Scientist: How does a small binder grip a helical surface where leucines, valines and aromatic rings lie among charged side chains? It has to cover the greasy parts without stranding polar groups away from water. Our target is ribonuclease 3 from Actinomycetes, and the binder is a 72-residue minibinder.

The target sequence is: MARAKRLPVPPRTDTSSLVEAWGAPIDGALLSLALVHRSYANEAGGIANNERLEFLGDSVLSVVIAERLFHDYPDVAESDLSRMRAATVSQAPLAAAARRIGLGDYVYLGKGESLHGGRDKDSILSDTFEALIGATYLTHGLQAARRVVLERLSFLLEDAQERGHHQDWKTLLVEYSQEHGLGEVSYEVEGEGPDHRRVFTARAFIAGIDGPVGSGRATSKKHAENAAAQNAMGALDPQ

The starting design is: SAFERNQARFDELIRQLRAALAAEDLEELERVRVETQEARDEPSEDHMFFSLLLDLVEATIAYIEVAQRARQ

Modelled complex:
């Protein structure tokens, strides 16, 4: 009754389109290993899985993004750059990058993970994306891995400071108000649109000033408030 | 400037890492690790860069050690 044939096969096994979307060739053995989640490896009798490639890829990613942010934000303190890096390379953004190349359809998952939506699970997508980075690094070295990482993550780098500092504008507005004796800062937020594309509009107020002092829009209430604070600071202290 | 000197040092360590990795030369990788640690330990604004590079070199050594053992 024991049959090795019960292991799930991913929807796509021909990796040529994945490699094209990735932007660099990867050594075939390393690519195959990068696509093996531990759930599959355990059910296959304890074969190698992508966790070591993921660990290596995390280190590559950290160096590459830190270097890019350092050059893009030369006036930002090291502690802030570290927070910006961590926010940029966190699980959700990396899963988004993985989805942009259809990565989930290539991942070898065990039966339980396959049945419970593992191909669209942020943790699995993020980990596999990092494993691809590790595999690329081992195939070509750091400079090629850097090029691929920056190309695949370019859509995230435009707002890296906001990702790392979204609370800072609200704090700065409070400090500005206190320094100038203006009064308490508060916000009003409204949401519009369907749940999956909901947009929030925030308006910032200071007790000593009539009417709103700033406004902002974002995909979360917290980000909208921070944008409103940023807008207010630009109007009140236009430097 | 200190920044320009540290950038050049960072770039040289990356070149050494690439060469040692391509050769799978654990002895050379260990030399790169030591030099990276020395750079990390010097007073500078670039501690984050050298700390992250040190982590990468250590991860590279660990990966290569296991890979070479598996081929024996």
């Amino acid at each position: 009754m024991a049959r090795a044939k019960r292991l799930p096969v991913p929807p796509r096994t021909d990796t040529s389109s994945l490699v094209e979307a990735w932007g660099a060739p990867i050594d075939g053995a390393l690519l195959s290993l990068a696509l093996v989640h531990r759930s599959y490896a355990n059910e296959a009798g304890g074969i190698a899985n992508n966790e070591r490639l993921e660990f290596l890829g995390d280190s590559v990613l950290s160096v590459v993004i830190a270097e890019r942010l350092f050059h893009d934000y030369p006036d930002v303190a090291e502690s802030d750059l570290s927070r910006m890096r961590a926010a940029t390379v966190s699980q959700a953004p990396l899963a988004a990058a993985a989805r942009r190349i259809g990565l989930g359809d290539y991942v070898y998952l065990g039966k339980g993970e396959s049945l419970h939506g593992g191909r669209d699970k942020d943790s699995i997508l993020s980990d596999t994306f990092e494993a691809l980075i590790g595999a690329t690094y081992l195939t070509h070295g750091l400079q090629a891995a850097r090029r691929v990482v920056l190309e695949r993550l370019s859509f995230l780098l435009e707002d890296a400071q906001e990702r790392g500092h979204h609370q800072d504008w609200k704090t700065l507005l409070v400090e500005y108000s206190q320094e100038h004796g203006l009064g308490e800062v508060s916000y009003e937020v409204e949401g519009e649109g369907p749940d999956h594309r909901r947009v929030f509009t925030a308006r910032a107020f200071i007790a000593g000033i009539d009417g709103p002092v700033g406004s902002g829009r974002a995909t979360s209430k917290k980000h909208a408030e921070n944008a409103a604070a940023q807008n207010a600071m630009g109007a009140l202290d236009p430097q | 400037s200190a920044f320009e000197r540290n950038q050049a040092r960072f770039d040289e360590l990356i070149r050494q890492l690439r060469a040692a990795l391509a050769a799978e030369d654990l002895e050379e990788l260990e030399r790169v690790r030591v030099e990276t640690q020395e750079a990390r330990d010097e007073p500078s604004e670039d501690h984050m860069f050298f700390s992250l590079l040190l982590d990468l070199v250590e991860a590279t050594i660990a990966y290569i050690e296991v890979a070479q053992r598996a081929r024996q």

Colleague: All the structures and outcomes here are computed, and none has been confirmed by experiment. The binder's third helix lays Phe49, Leu52, Leu56, Thr60 and Tyr63 across the site, while its first helix adds Phe3, Ile14 and Leu21. Both chains have a Leu56, so keep the two apart. Each variant is compared with the current lead, initially the starting design.

Scientist: What does Ala62Glu/Tyr63Arg do in the third helix?

Colleague: It ranks far worse. In the current lead, the backbone of Ala62 hydrogen-bonds to target Arg52, and Tyr63 rests against target Arg52, Leu53, Leu56 and Leu138. The variant has no reliable placement. A charged arginine probably suits those leucines poorly, though the effects of the two substitutions cannot be separated.

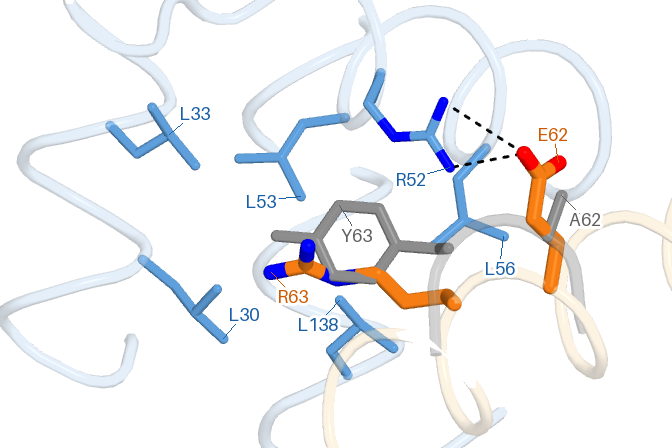
Ala62Glu/Tyr63Arg is shown with old side chains in gray, new ones in orange, and target residues including Arg52, Leu53, Leu56 and Leu138 in blue. These views use one predicted model apiece and draw its polar contacts as dashes; the text follows the consensus of the predictions, so the two can differ.

Scientist: And Leu17Glu/Leu56Ala?

Colleague: Predicted affinity decreases sharply. Binder Leu17, in the first helix, only grazes target Tyr137, but binder Leu56 nestles among target Ser59, Val60, Val63, Tyr137 and Leu142. With one made charged and the other shortened, no dependable complex emerges, and either could be responsible.

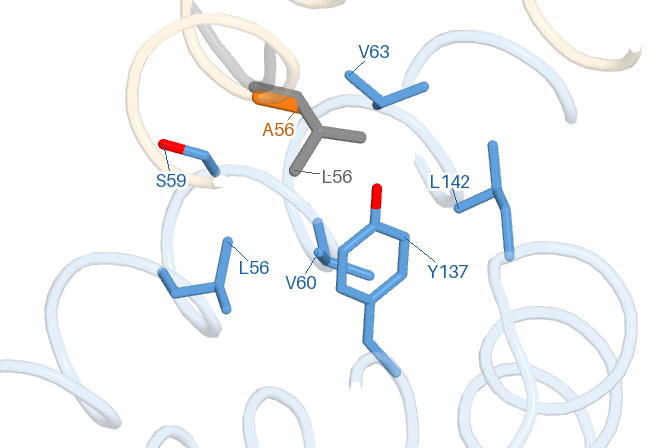
The binder's Leu56Ala substitution appears beside target Ser59, Val60, Val63, Tyr137 and Leu142.

Scientist: How does Leu17Met/Glu45Met compare?

Colleague: It ranks about the same and is not kept. Met17 brushes target Tyr137 and Leu142, much as leucine brushes Tyr137, so a flexible hydrophobic chain seems acceptable there. In the binder's loop, Met45 gives up a faint contact with target Glu78, while neighbouring Asp46 comes close to that same negative charge.

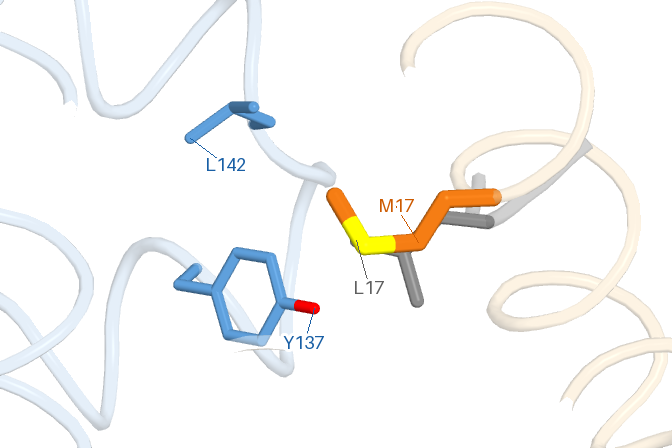
Leu17Met is drawn with target Tyr137 and Leu142.

Scientist: What about Gln7Leu/Leu56Pro?

Colleague: That variant ranks far worse. Gln7, in the first helix, starts with only glancing contacts to target Glu67 and His71, whereas binder Leu56 sits in the middle of the interface. Proline lacks a backbone amide hydrogen and may distort the third helix, but the variant's placement is uncertain and neither substitution is isolated.

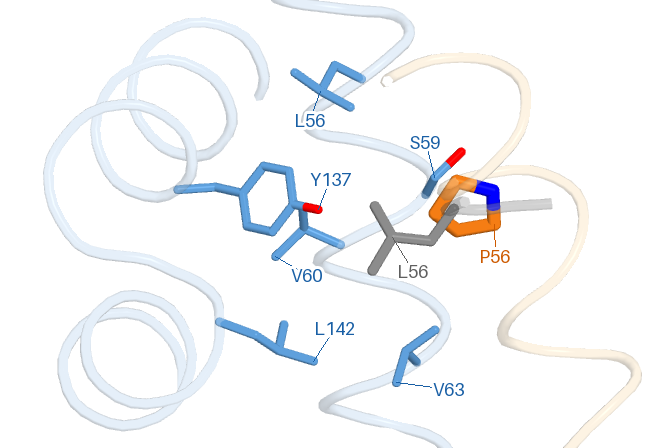
Leu56Pro is overlaid on the earlier design's pose, near target Val60, Val63, Tyr137 and Leu142.

Scientist: Suppose the only substitution is Leu56Gln.

Colleague: There is a large decrease in predicted affinity, and the binder has no well-defined position. Glutamine is roughly leucine's size, but its amide needs hydrogen-bond partners. The side chains of target Val60, Val63 and Leu142 offer none, which suggests that filling the space is not enough.

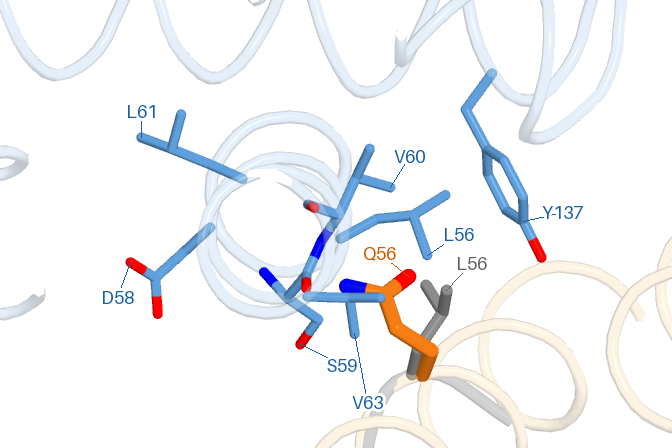
Leu56Gln is superimposed on the earlier design's pose, with target Ser59, Val60, Val63 and Tyr137.

Scientist: One helical turn along, what does Thr60Met do?

Colleague: It ranks much worse. Binder Thr60 both presses against target Tyr137 and hydrogen-bonds to it. Methionine is longer and has no hydroxyl, so it may lose that bond or crowd the ring. The modelled complex is too uncertain to show its contacts.

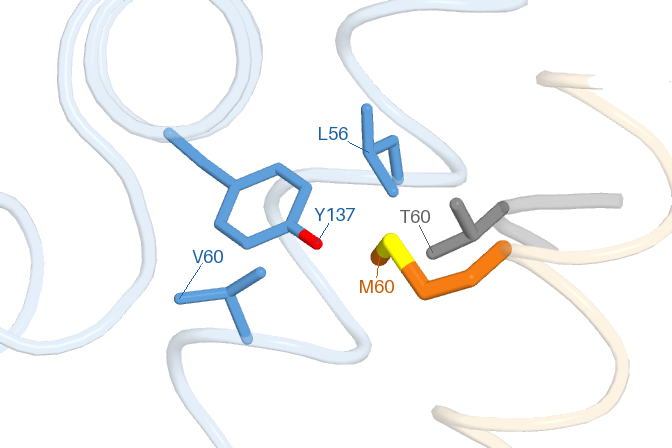
Thr60Met is shown against target Leu56, Val60 and Tyr137.

Scientist: Back in the first helix, how does Leu17Phe fare?

Colleague: Predicted affinity decreases greatly. Phe17 actually makes fuller contact with target Tyr137 than leucine does, and binder Arg18 now reaches target Gln143. However, binder Phe49 loses target Glu67, and binder Leu56 loses target Leu142. The rigid ring may shift the helices in a way that flexible methionine does not, gaining local contact at the expense of the wider fit.

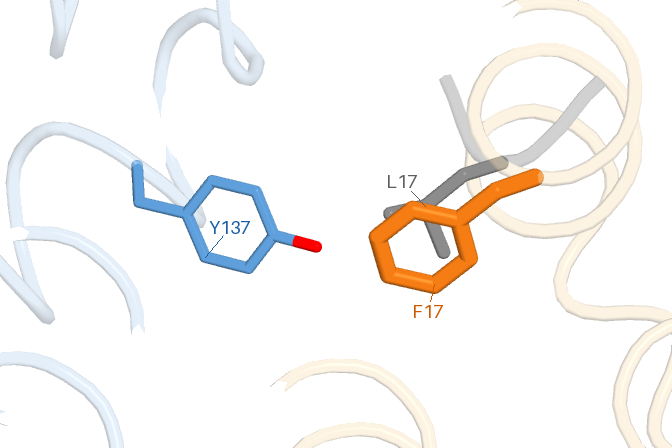
Leu17Phe appears next to target Tyr137.

Scientist: What happens with Tyr63Gln?

Colleague: The variant ranks far worse. Gln63 keeps target Leu56 but loses the tyrosine's contacts with target Arg52, Leu53 and Leu138. Binder Ala62 and Val66 also let go of Arg52. Elsewhere, binder Gln7 gains contact with target Phe70 and a hydrogen bond to His71, evidently without compensating. The broad ring appears to seat this whole end of the helix.

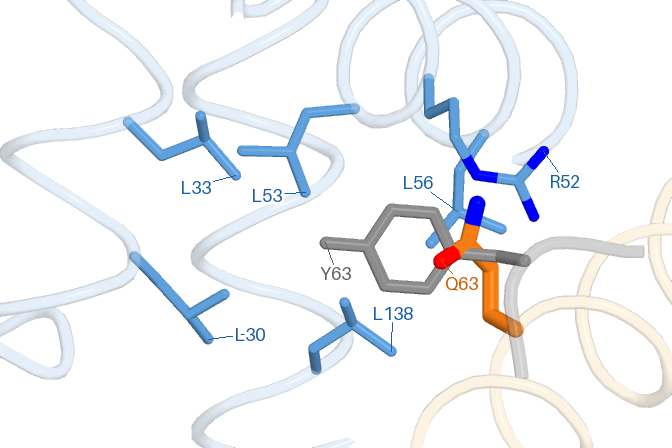
Tyr63Gln is drawn among target Arg52, Leu53, Leu56 and Leu138.

Scientist: And Leu56Trp/Ala59Ile?

Colleague: It ranks far below the current lead. Binder Ala59 originally lies against target Phe55, a turn from where binder Leu56 meets the target's valines. Both replacements are hydrophobic but larger, and no trustworthy arrangement results. Overcrowding is plausible, at either position or both.

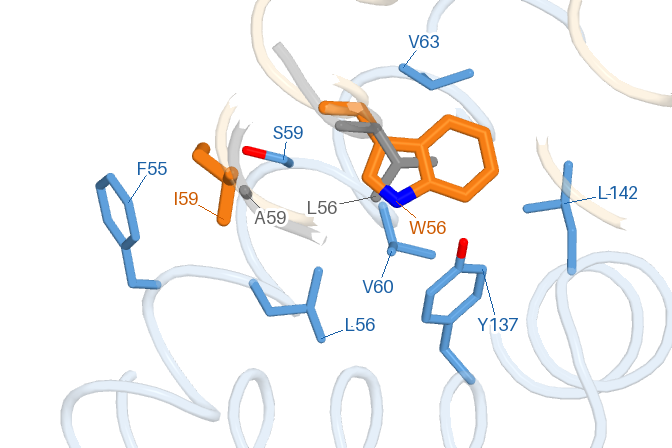
Leu56Trp/Ala59Ile is shown with target Phe55, Val60, Val63, Tyr137 and Leu142.

Scientist: What does Leu56Ala do alone?

Colleague: Predicted affinity decreases steeply, and the docking is again unreliable, so this substitution is damaging even without Leu17Glu. Alanine is comfortable in helices, which points to lost packing as the likely cause: a methyl group cannot span the space between target Val60, Val63, Tyr137 and Leu142.

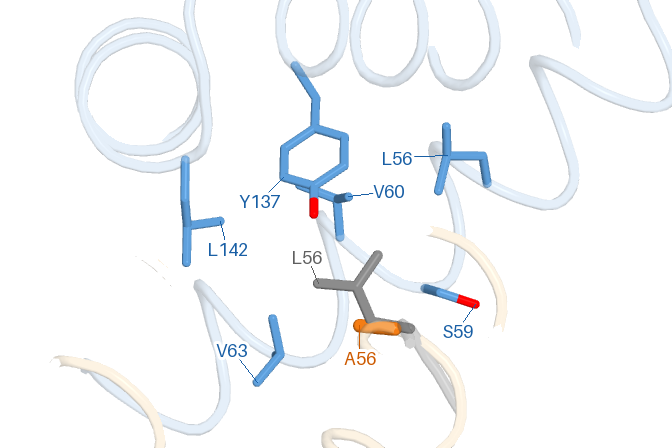
Leu56Ala is pictured amid target Ser59, Val60, Val63, Tyr137 and Leu142.

Scientist: How about Leu56Glu?

Colleague: This also ranks far worse, with no settled binding mode. Taking leucine's place would put a carboxylate against target Val60, Val63 and Leu142. Stripping water from a charge is costly, and this patch seems to offer little in return.

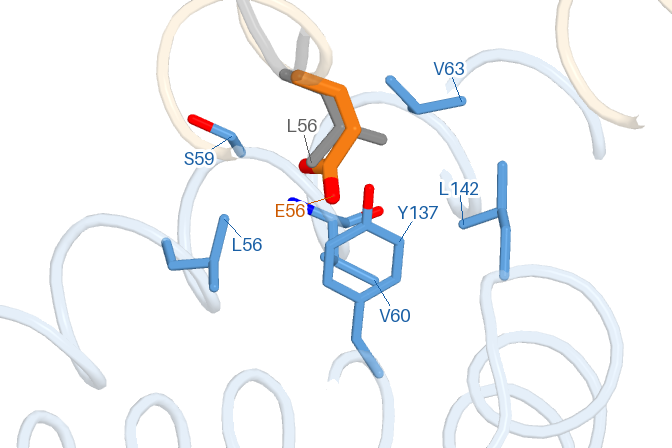
Leu56Glu is laid onto the earlier design's pose beside target Val60, Val63, Tyr137 and Leu142.

Scientist: What is the outcome for Thr60Val?

Colleague: Predicted affinity decreases by a wide margin. Valine has nearly threonine's shape, with a methyl in place of the hydroxyl, yet the binder can no longer be placed with confidence. Together with Thr60Met, that suggests the hydrogen bond to target Tyr137 matters beyond simple packing.

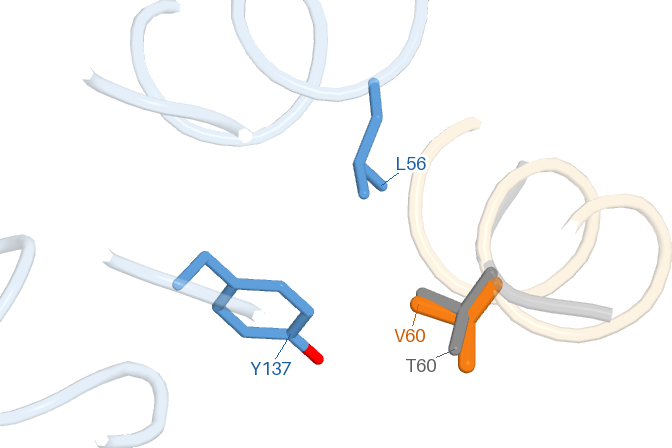
Thr60Val appears with target Leu56 and Tyr137.

Scientist: And Leu56Ser?

Colleague: It ranks much worse, and its contacts cannot be read reliably. Serine is short and polar, so it probably leaves the hydrophobic patch around target Val60 and Val63 unfilled. The substitutions at this position are all consistent with a need for leucine's size, nonpolar surface and ease in a helix.

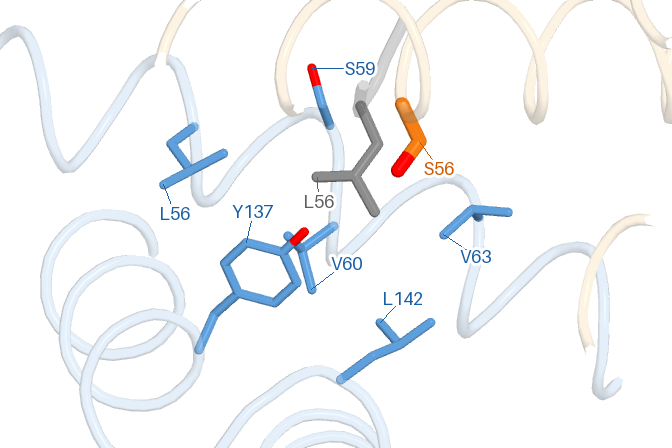
Leu56Ser is drawn near target Ser59, Val60, Val63, Tyr137 and Leu142.

Scientist: What does Leu21Ile/Asp46Phe do?

Colleague: It ranks far better and becomes the current lead. In the first helix, Ile21 keeps leucine's contact with target Tyr137 and adds Leu138. In the loop, Phe46 lies against target Phe70, which aspartate only skims. Binder Leu17 also settles onto Tyr137, while binder Arg18 meets target Gly141 and hydrogen-bonds to the backbone of His140. Better hydrophobic coverage is a reasonable explanation, but neither substitution can take the credit alone.

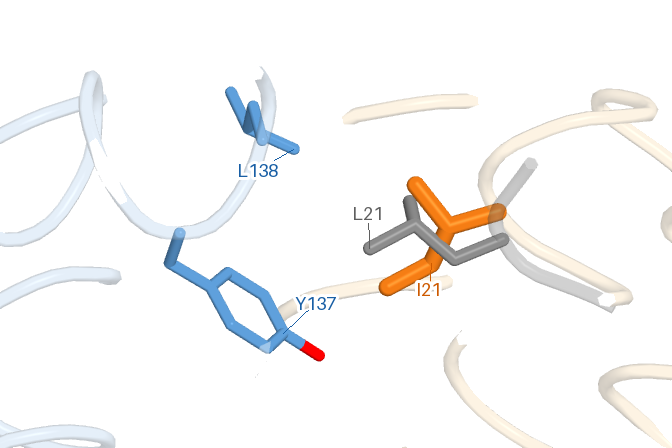
Leu21Ile is shown alongside target Tyr137 and Leu138.

Scientist: On that background, how does Tyr63Trp fare?

Colleague: It ranks worse, so tyrosine stays. Trp63 retains target Arg52, Leu53 and Leu138 and reaches Leu30, but loses target Leu56. The larger ring may sit differently on the patch, so being aromatic does not seem to guarantee tyrosine's fit.

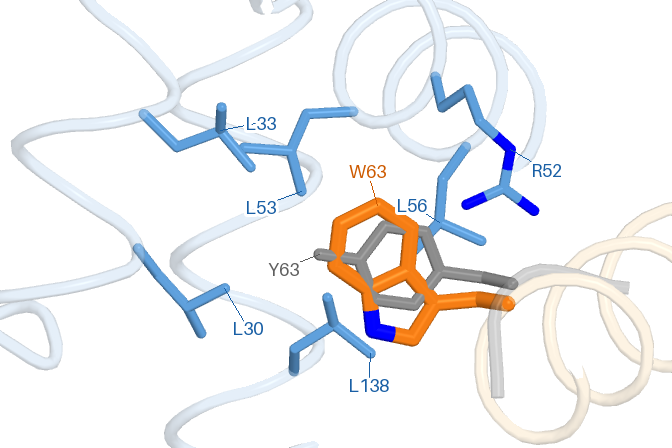
Tyr63Trp is pictured with target Leu30, Arg52, Leu53, Leu56 and Leu138.

Scientist: What about Arg18Asp in the first helix?

Colleague: Predicted affinity increases, and this variant is now the current lead. Arg18 touches target Gly141 and bonds to the backbone of His140. Asp18 keeps Gly141, adds contact with target Leu142, and hydrogen-bonds instead to the backbone of Leu142 and Gln143. Those residues begin a target helix, where exposed backbone NH groups typically welcome a carboxylate, so aspartate probably caps that helix.

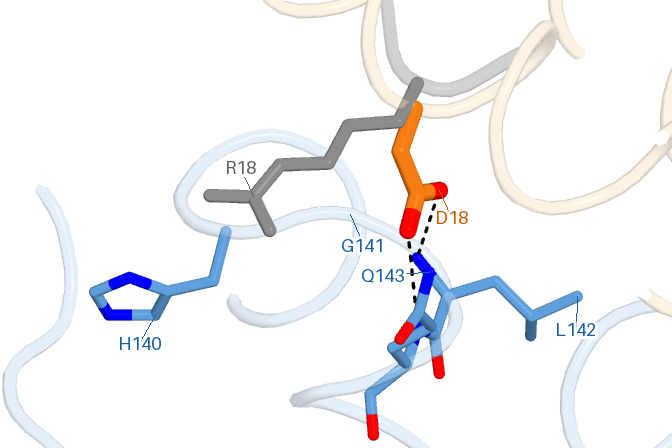
Arg18Asp appears beside target His140, Gly141, Leu142 and Gln143.

Scientist: And Val66Ala in the third helix?

Colleague: The ranking is essentially unchanged, and the current lead keeps valine. Val66 leans on target Arg52, whereas alanine hardly reaches it. That contact at the edge of the interface seems to contribute little.

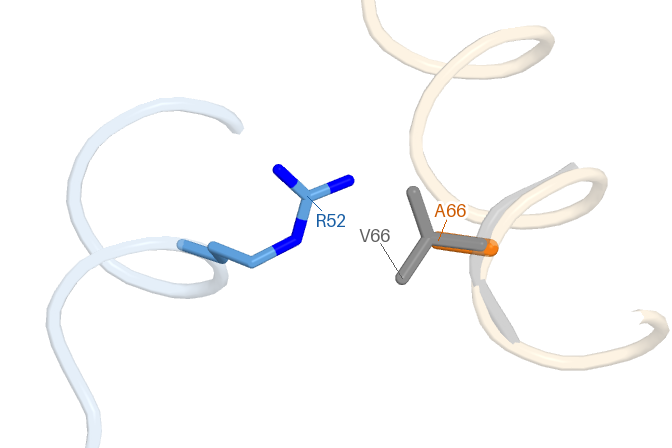
Val66Ala is drawn with target Arg52.

Scientist: Which design ranks best overall?

Colleague: The one carrying Arg18Asp/Leu21Ile/Asp46Phe, which ranks far better than the start and has a confidently predicted interface.

Its sequence is: SAFERNQARFDELIRQLDAAIAAEDLEELERVRVETQEARDEPSEFHMFFSLLLDLVEATIAYIEVAQRARQ

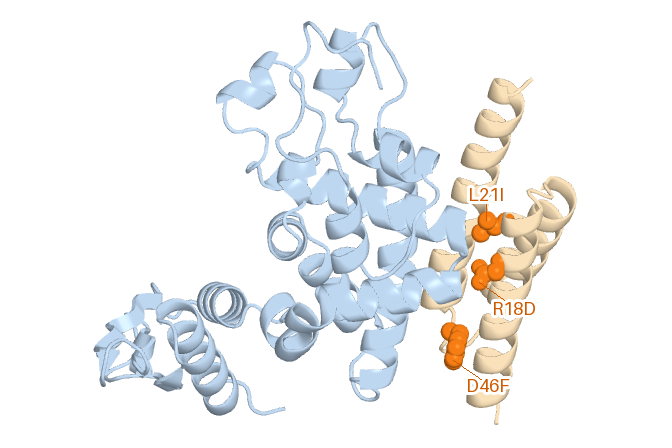
The whole final complex shows the target in pale blue, the binder in pale orange, and the side chains of Arg18Asp/Leu21Ile/Asp46Phe as orange spheres.

Scientist: So what does this target want from a binder?

Colleague: The predictions favor a closely fitted third helix. Binder position 56 calls for leucine against target Val60, Val63, Tyr137 and Leu142. Position 60 calls for threonine, apparently for its hydrogen bond to target Tyr137, and position 63 for tyrosine across target Arg52 and the nearby leucines. Binder Phe49 and Leu52 extend that face, though no variant tests them.

Around this core, the predictions favor aspartate at binder position 18, facing the backbone of target Leu142 and Gln143. They also favor the pairing of Ile21, against target Tyr137 and Leu138, with Phe46, against target Phe70. Binder position 66 accepts valine or alanine. They argue against small, polar, charged or helix-breaking residues at 56, added bulk at 56 and 59 together, losing the hydroxyl at 60, phenylalanine at 17, and exchanging the tyrosine at 63 for a flexible polar chain or a larger ring.